The target was the bacterial peptide methionine sulfoxide reductase MsrA.

Target sequence: MWKVCGSSSIKYKSKSFFRLLSLILLWATAFCPQAQSGQANVAYFAGGCFWCTEAVFQQAPGVTSVVSGYMQKAETVQVTFDPAKTSYDKLLNLFWRAHDPTEVDAQGPDTGKQYRSAVFFVDEQQHVAAEKSKAQAQKSYSKPIATEITRAGSFRPAPENHQNFCRKNPNNPYVRQIIEPKLKKLGLKKP

Starting nanobody, numbered sequentially along the chain: EVKLVESGGGLVQPGGSLRLSCAASGSTKIIFDMGWYRQTPGKQRDLVADIKVRGYTNYGDSVKGRFTISRDNTKNTVYLQMNSLKPEDTAVYYCYGKFGRGPKYWGQGTQVTVSS

This is the structural model for those sequences.
Amino acid sequence: MWKVCGSSSIKYKSKSFFRLLSLILLWATAFCPQAQSGQANVAYFAGGCFWCTEAVFQQAPGVTSVVSGYMQKAETVQVTFDPAKTSYDKLLNLFWRAHDPTEVDAQGPDTGKQYRSAVFFVDEQQHVAAEKSKAQAQKSYSKPIATEITRAGSFRPAPENHQNFCRKNPNNPYVRQIIEPKLKKLGLKKP
Amino acid sequence: EVKLVESGGGLVQPGGSLRLSCAASGSTKIIFDMGWYRQTPGKQRDLVADIKVRGYTNYGDSVKGRFTISRDNTKNTVYLQMNSLKPEDTAVYYCYGKFGRGPKYWGQGTQVTVSS
Repeated sequence: MWKVCGSSSIKYKSKSFFRLLSLILLWATAFCPQAQSGQANVAYFAGGCFWCTEAVFQQAPGVTSVVSGYMQKAETVQVTFDPAKTSYDKLLNLFWRAHDPTEVDAQGPDTGKQYRSAVFFVDEQQHVAAEKSKAQAQKSYSKPIATEITRAGSFRPAPENHQNFCRKNPNNPYVRQIIEPKLKKLGLKKP
Repeated sequence: EVKLVESGGGLVQPGGSLRLSCAASGSTKIIFDMGWYRQTPGKQRDLVADIKVRGYTNYGDSVKGRFTISRDNTKNTVYLQMNSLKPEDTAVYYCYGKFGRGPKYWGQGTQVTVSS
């Protein structure tokens, strides 16, 4: 059956040895690969006004949901993605291009700590990926990247009137004057 | 080039109400911060209230609960509903606007007089 595993053929309590190995294997597969396979495919990004960040990530390949909200007083989007179609690293690459990460407590004309650049990681794999991605992105900026990389806290969804804002409000001057030019610069469609 | 024009000031008795309006003209650019300061002779301008394009509001302590600021972003217009007016609210009320980072633009002011 399993061939493998246990095949280290050490002859001793043979029946007990097989049963022990089988139990260990079953436990390992139940604990390790399936429970920890990383089905937590959620990323949290703060890159200024979440109307902008929402509009950008809603057009990213492999993204299945974007929710605008707040984390640690920053305007933040919760991005759910399909790991068969994209990756956290690809979302990070889009994140750096989608805003100016060198601004402190501001993004363009929006000033205040709620508009700061941040990546909120949900596990150590995201933490390591975010740090490496930041270091690589820094090569494109003469000023230091100010993005905060810290563990995710509680996410509070914004009221419904903030969700899908660009689609619901195509004539809003903020959408037309701030968001549409950003989308165009990124090669994305108008909402 | 941006011009801010206040309206709605006047004379009112204590306990009365007034609604100030301030419209921006001379630019189609959205104004990110809009609001009101007030000034009595010989003193600096004090914040009354402000509102950001995203709807965040801030109020001076002496007007909280009595005044309400709002805005219409499609008209670049800010409103101040002033209720339960007191003689201490007597001042010139100045509208301001700000396009994000940079200087404030000021209106010419409108007189509010609360007198018994």

Every structure and outcome here is a computed prediction, and none was measured in a lab.

## Step 1: F99->I and R101->K

Both changes fell in the binder's CDR3. F99 had no steady contact with the target, while R101 formed a salt bridge with target E103. The prediction was that this variant may well bind less tightly than the starting design, which remained the current lead.

The variant had no reliable pose. Lysine keeps the positive charge but is shorter than arginine and offers fewer hydrogen bonds, so the bridge may have suffered, although F99->I could also have been responsible.

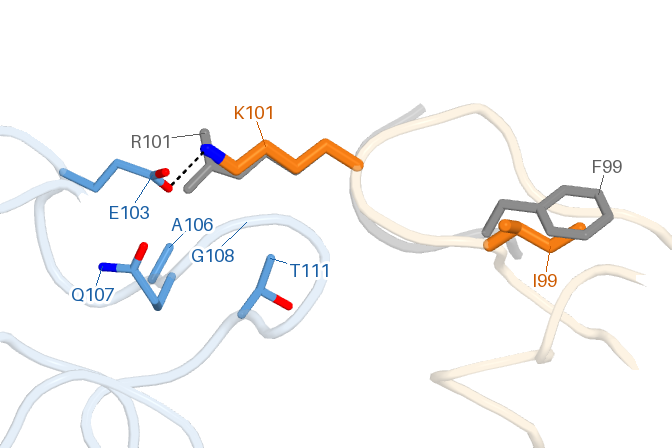
R101->K and F99->I with target E103, G108 and T111, showing old side chains in gray, new ones in orange and target residues in blue. The close-ups each come from a single predicted structure, whose polar contacts are dashed; the discussion ignores those that don't recur across predictions.

## Step 2: F32->I

In CDR1, F32 packed against target P109, Y174 and I178, a largely hydrophobic patch spanning a loop and a helix. With F32->I, predicted binding went up, and the variant became the current lead.

I32 kept P109 and Y174 but gave up I178. Touching more residues is not always an advantage: a compact, branched side chain probably fitted here more comfortably than the ring and let the neighboring loops settle.

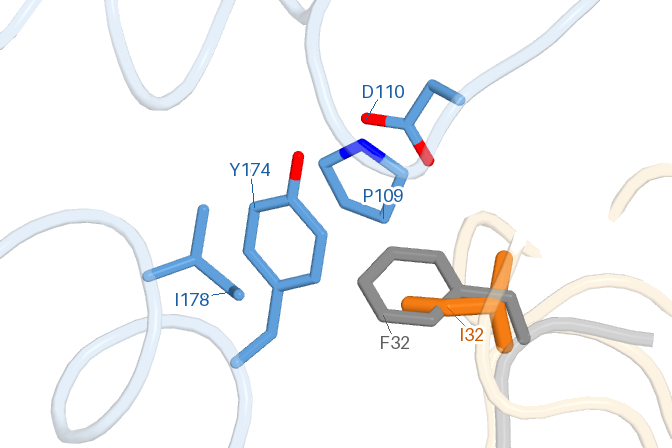
F32->I with target P109, D110, Y174 and I178.

## Step 3: K29->T and K52->L

Binder K29, in CDR1, only brushed target Q177, and K52, in CDR2, grazed target T111 and Y115. Predicted affinity for the double variant went down, and it was set aside.

No dependable pose emerged. The lysines' faint contacts did little to explain the loss, and neither change could be blamed individually.

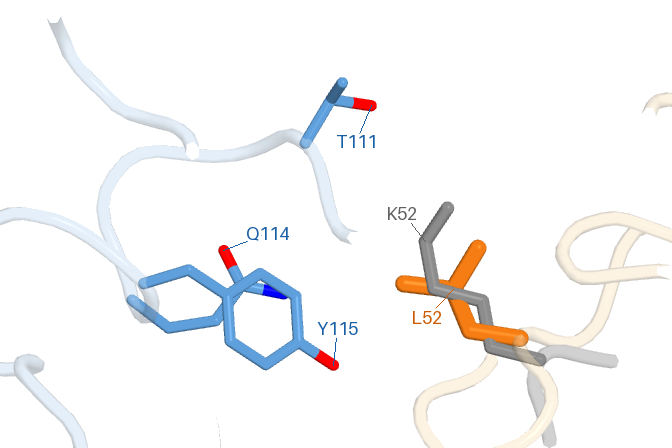
K52->L with target T111, Q114 and Y115.

## Step 4: T28->D

T28, in CDR1, hydrogen-bonded to target Q177 through its backbone. In the prediction, the T28->D variant bound about as tightly as the current lead, and the change was not kept.

D28 made the same bond. A backbone interaction needs no particular side chain, which probably explains why the added negative charge mattered so little.

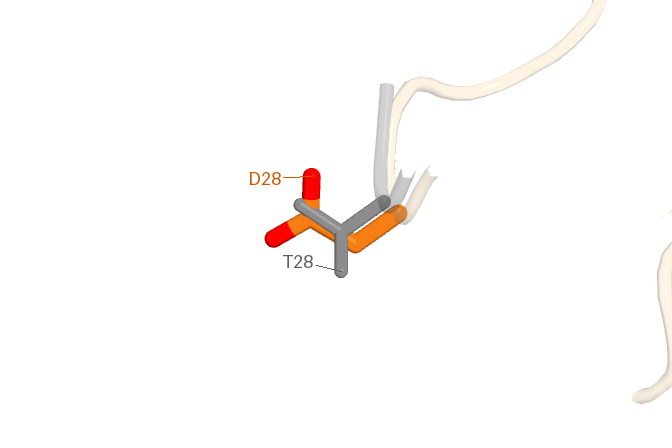
T28->D, with no target residue near enough to be drawn.

## Step 5: Y56->S and R101->L

Y56, in CDR2, hydrogen-bonded to target E75 and lay against Q114 and Y115. In the current lead, binder R101 paired with target E103, hydrogen-bonded to the backbone of G108 and packed against T111. With these two changes, modelled binding fell sharply, and both were discarded.

The variant could not be placed with confidence. Serine is too short to stand in for tyrosine, and leucine can form neither a salt bridge nor a side-chain hydrogen bond. Two polar anchors were probably lost at once, with the share of each unknown.

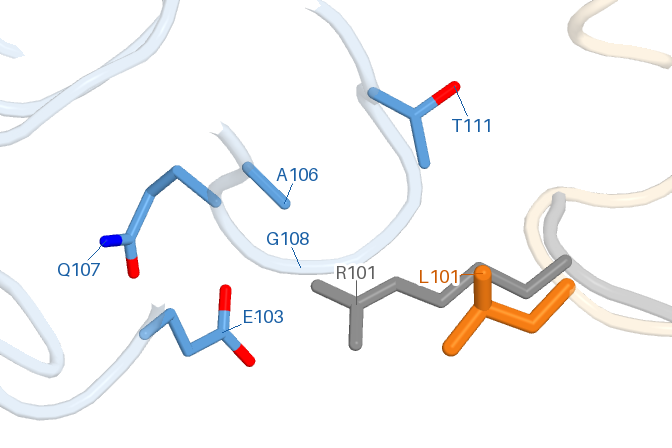
R101->L with target E103, G108 and T111, the variant laid onto the earlier design's pose.

## Step 6: Y56->F and G100->S

This step changed Y56, with its bond to target E75 and its packing against Q114 and Y115, along with G100 in CDR3, which lightly touched target P109. Predicted affinity dropped steeply, so the current lead stood.

The pose was again uncertain. Phenylalanine keeps the ring but lacks the hydroxyl that bonded to E75. Serine, meanwhile, may have restricted a backbone that relied on glycine's freedom. Either or both could have caused the drop.

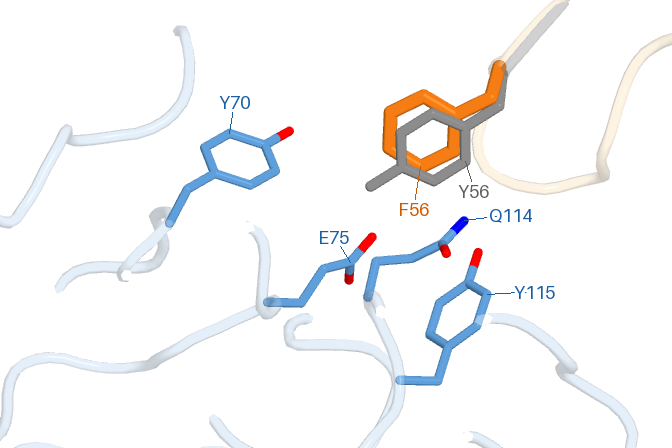
Y56->F with target Y70, E75, Q114 and Y115, the variant laid onto the earlier design's pose.

## Step 7: Y56->K

Here Y56, the partner of target E75, Q114 and Y115, was changed by itself. The Y56->K variant was expected to bind less tightly than the current lead and was dropped.

K56 merely grazed Q114 and, despite its positive charge, formed no salt bridge with E75. Elsewhere, binder R54 gained a hydrogen bond to target Y115, and binder N73 packed against target P173. These gains apparently could not replace a rigid ring that both packed and held a hydroxyl toward E75.

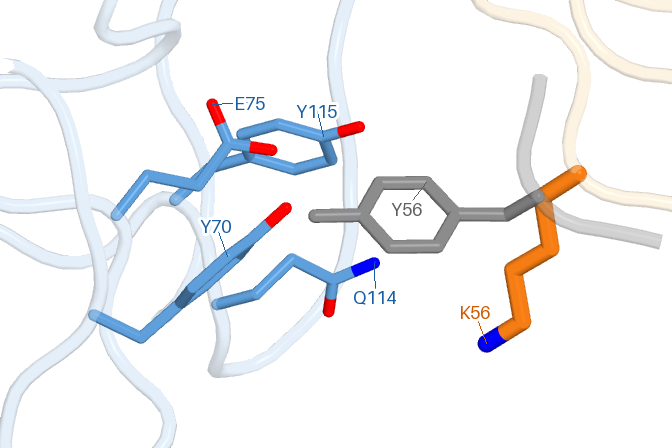
Y56->K with target Y70, E75, Q114 and Y115.

## Step 8: I32->V

Binder I32 rested against target P109 and Y174. On I32->V, computed binding went down, and isoleucine stayed.

There was no trustworthy pose to inspect. Valine is one carbon shorter and may have left the patch underfilled. Together with step 2, this suggested a narrow size preference, with phenylalanine too bulky and valine too small.

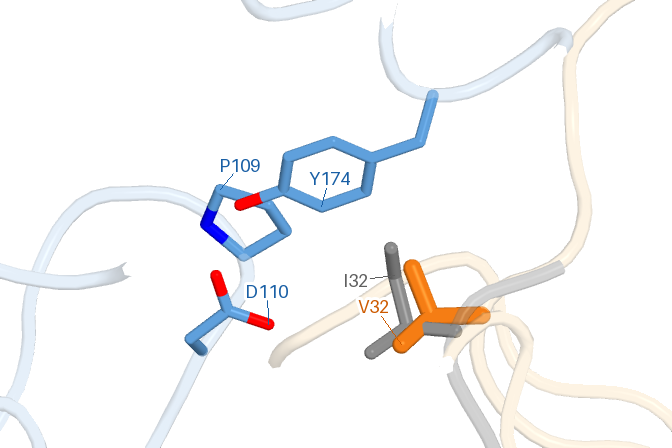
I32->V with target P109, D110 and Y174.

## Step 9: R54->L

R54, in CDR2, packed against target C49, F50 and W51, formed a salt bridge with E75 and hydrogen-bonded to H162. Predicted affinity for the R54->L variant fell a long way, and it was rejected.

No clear pose was found. Arginine can lie along hydrophobic and aromatic surfaces while its charged tip reaches polar partners. Leucine offers only a shorter hydrophobic group, which was probably a poor match for this mixed site.

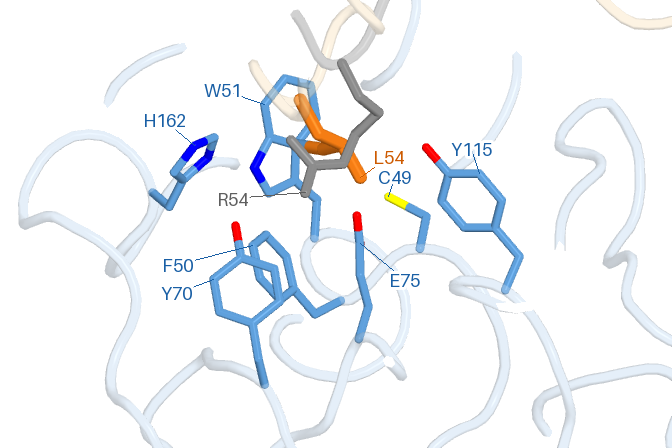
R54->L with target C49, F50, W51, E75 and H162.

## Step 10: K29->Y

Binder K29 had only a glancing contact with target Q177. The prediction was that the K29->Y variant may well bind less tightly than the current lead, so it went no further.

Y29 touched Q177 just as lightly, while in CDR3, R101 lost its hydrogen bond to the backbone of target G108. The local contacts did not explain the result, though the distant loss hinted at a small shift in how the binder sat.

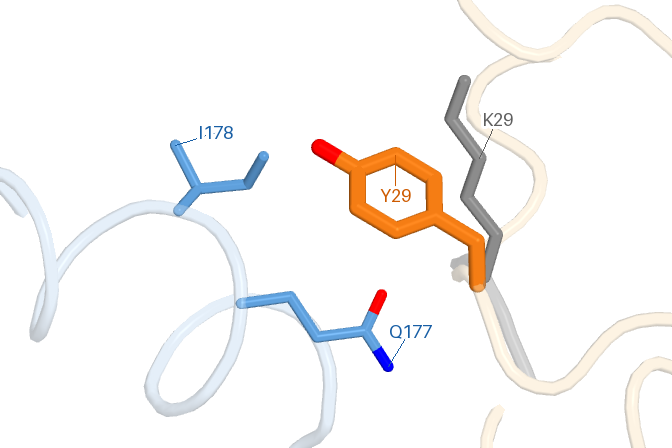
K29->Y with target Q177 and I178.

## Step 11: R54->A

This change cut back the arginine that reached target C49, F50, W51, E75 and H162 to a methyl group. Modelled binding went down heavily, and R54 was retained.

The variant lacked a convincing pose. Alanine is too small to be likely to clash, so this result, read with R54->L, suggested that the harm came from losing arginine's interactions.

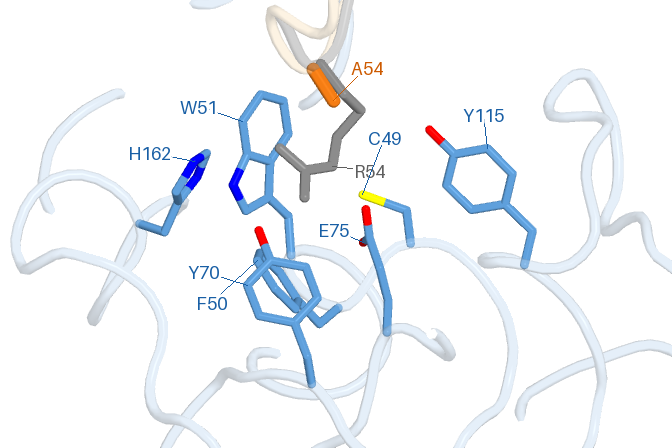
R54->A with target C49, F50, W51, E75 and H162, the variant laid onto the earlier design's pose.

## Step 12: K29->R and F99->Y

Both binder residues lay at the edge of the interface, with K29 skimming target Q177 and F99 now skimming target P109. Predicted affinity went up, and this variant became the current lead.

R29 and Y99 made the same faint contacts as before, while binder R54 gained a hydrogen bond to target Y70. The changes were conservative, one keeping a charge and the other a ring, and may have helped indirectly by adjusting the loops. Neither could be credited alone.

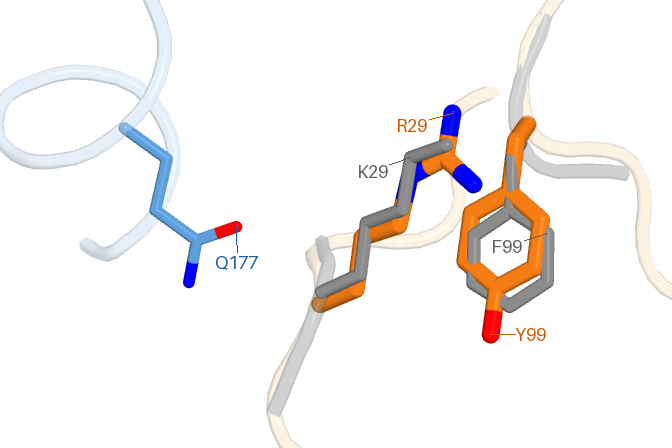
K29->R and F99->Y, with target Q177.

## Step 13: R101->P

In the current lead, R101 formed its salt bridge with target E103 and packed against T111. The R101->P variant was predicted to bind less tightly and was not kept.

P101 packed against target P109 and T111, but the bridge was gone, as was the bond from binder R54 to target Y70. The extra packing apparently did not make up for the charge pair, and proline may also have reshaped CDR3.

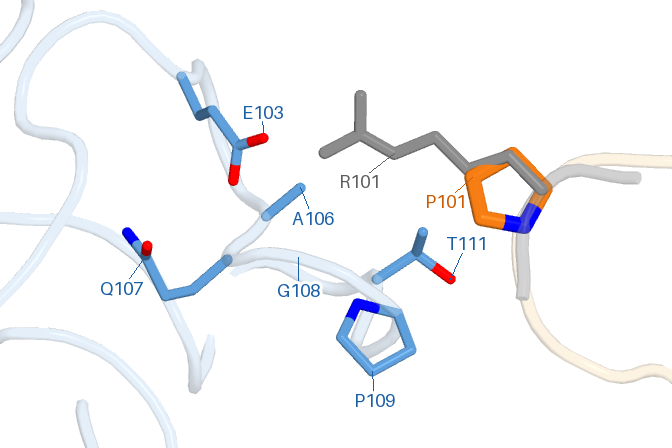
R101->P with target E103, G108, P109 and T111.

## Step 14: K52->S

Binder K52 made only marginal contact with target T111, Q114 and Y115. With K52->S, expected binding went up, making this the current lead.

S52 just brushed Y115, and nearby R54 lost its contact with target F50 and its hydrogen bonds to Y70 and H162. The contacts therefore did not explain the gain. Possibly a small polar residue relieved crowding, or avoided confining a charge that had no partner.

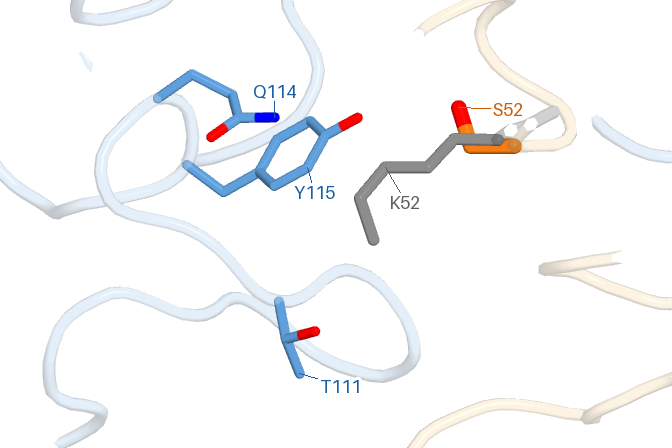
K52->S with target T111, Q114 and Y115.

## Step 15: R54->F and R101->G

Binder R54 now packed against target C49, W51 and Y174 and paired with E75, while R101 engaged target E103, T111 and the G108 backbone. Predicted affinity for the double variant fell steeply, and the current lead was unchanged.

The pose could not be established. Phenylalanine might suit aromatic neighbors, but neither it nor glycine can form a salt bridge. The loss agreed with earlier steps at both positions, although their contributions here could not be separated.

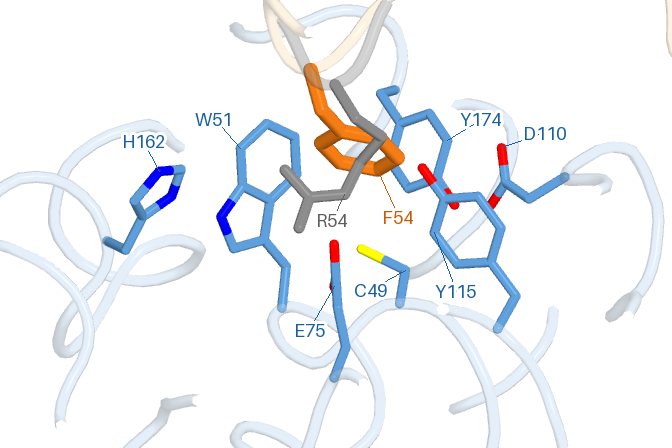
R54->F with target C49, W51, E75 and Y174, the variant laid onto the earlier design's pose.

## Step 16: G100->P

G100, next to R101 in CDR3, had only a faint contact with target P109. The G100->P variant was expected to bind far less tightly than the current lead and was discarded.

P100 actually packed against P109, so the contacts did not account for the drop. Proline locks the backbone where glycine leaves it free, and it may have strained the loop that presents R101.

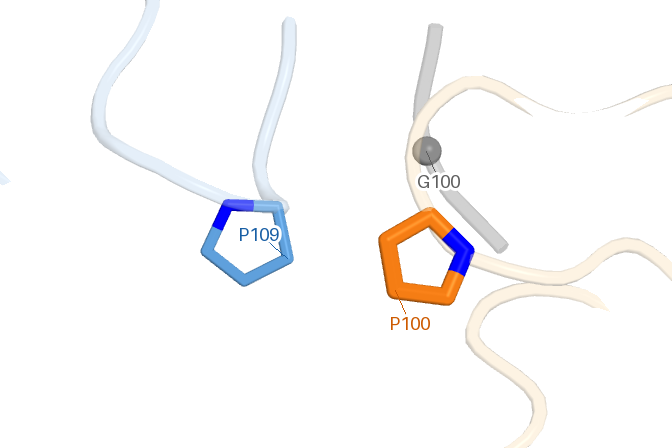
G100->P with target P109.

## Step 17: I30->Q and G100->P

I30, in CDR1, packed against target P173 and Q177 and hydrogen-bonded to Q177 through its backbone, while binder G100 grazed target P109. With both changed, computed binding went down sharply, and neither change was carried forward.

The variant had no reliable pose. Polar glutamine may pack less well against P173, but G100->P had already caused a large predicted loss by itself, so this step said little about position 30.

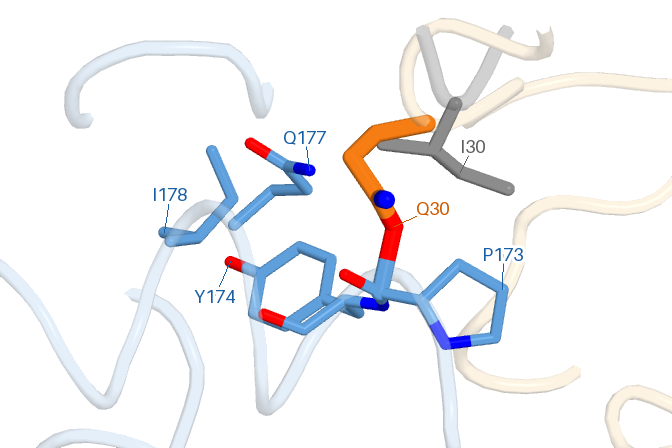
I30->Q with target P173, Y174, Q177 and I178.

## The resulting design

The best design overall came from step 14 and carried K29->R, F32->I, K52->S and F99->Y. It was predicted to bind far better than the starting nanobody, with a confidently modelled interface.

Final sequence: EVKLVESGGGLVQPGGSLRLSCAASGSTRIIIDMGWYRQTPGKQRDLVADISVRGYTNYGDSVKGRFTISRDNTKNTVYLQMNSLKPEDTAVYYCYGKYGRGPKYWGQGTQVTVSS

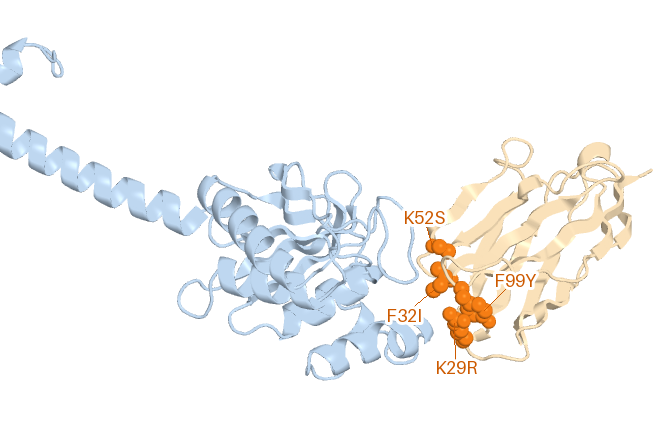
The whole final complex, with the target in pale blue, the binder in pale orange and the side chains that differ from the start as orange spheres.

## What this target wants

The predictions favor three polar anchors on the binder. Position 54 suits arginine, which pairs with target E75 while lying against C49, W51 and Y174. Position 56 suits tyrosine, bonding to the same E75 and packing against Q114 and Y115. Position 101 suits arginine, which reaches target E103, T111 and the G108 backbone. Every variant that replaced one of these fared worse, most severely and consistently at position 54.

Alongside them, the predictions favor moderate-sized hydrophobic side chains. Isoleucine at binder position 32, against target P109, did better than phenylalanine or valine. Binder I30 covers target P173 and Q177, and V53 meets target Y174, though neither was changed alone. Backbone bonds from binder positions 28 and 30 hold target Q177, and position 28 accepted either threonine or aspartate.

At the margins, the predictions favor serine at binder position 52 and the pairing of R29 with Y99. They argue against tyrosine at 29, against giving up glycine at 100, especially for proline, and against trading a salt bridge or the Y56 hydrogen bond for packing alone.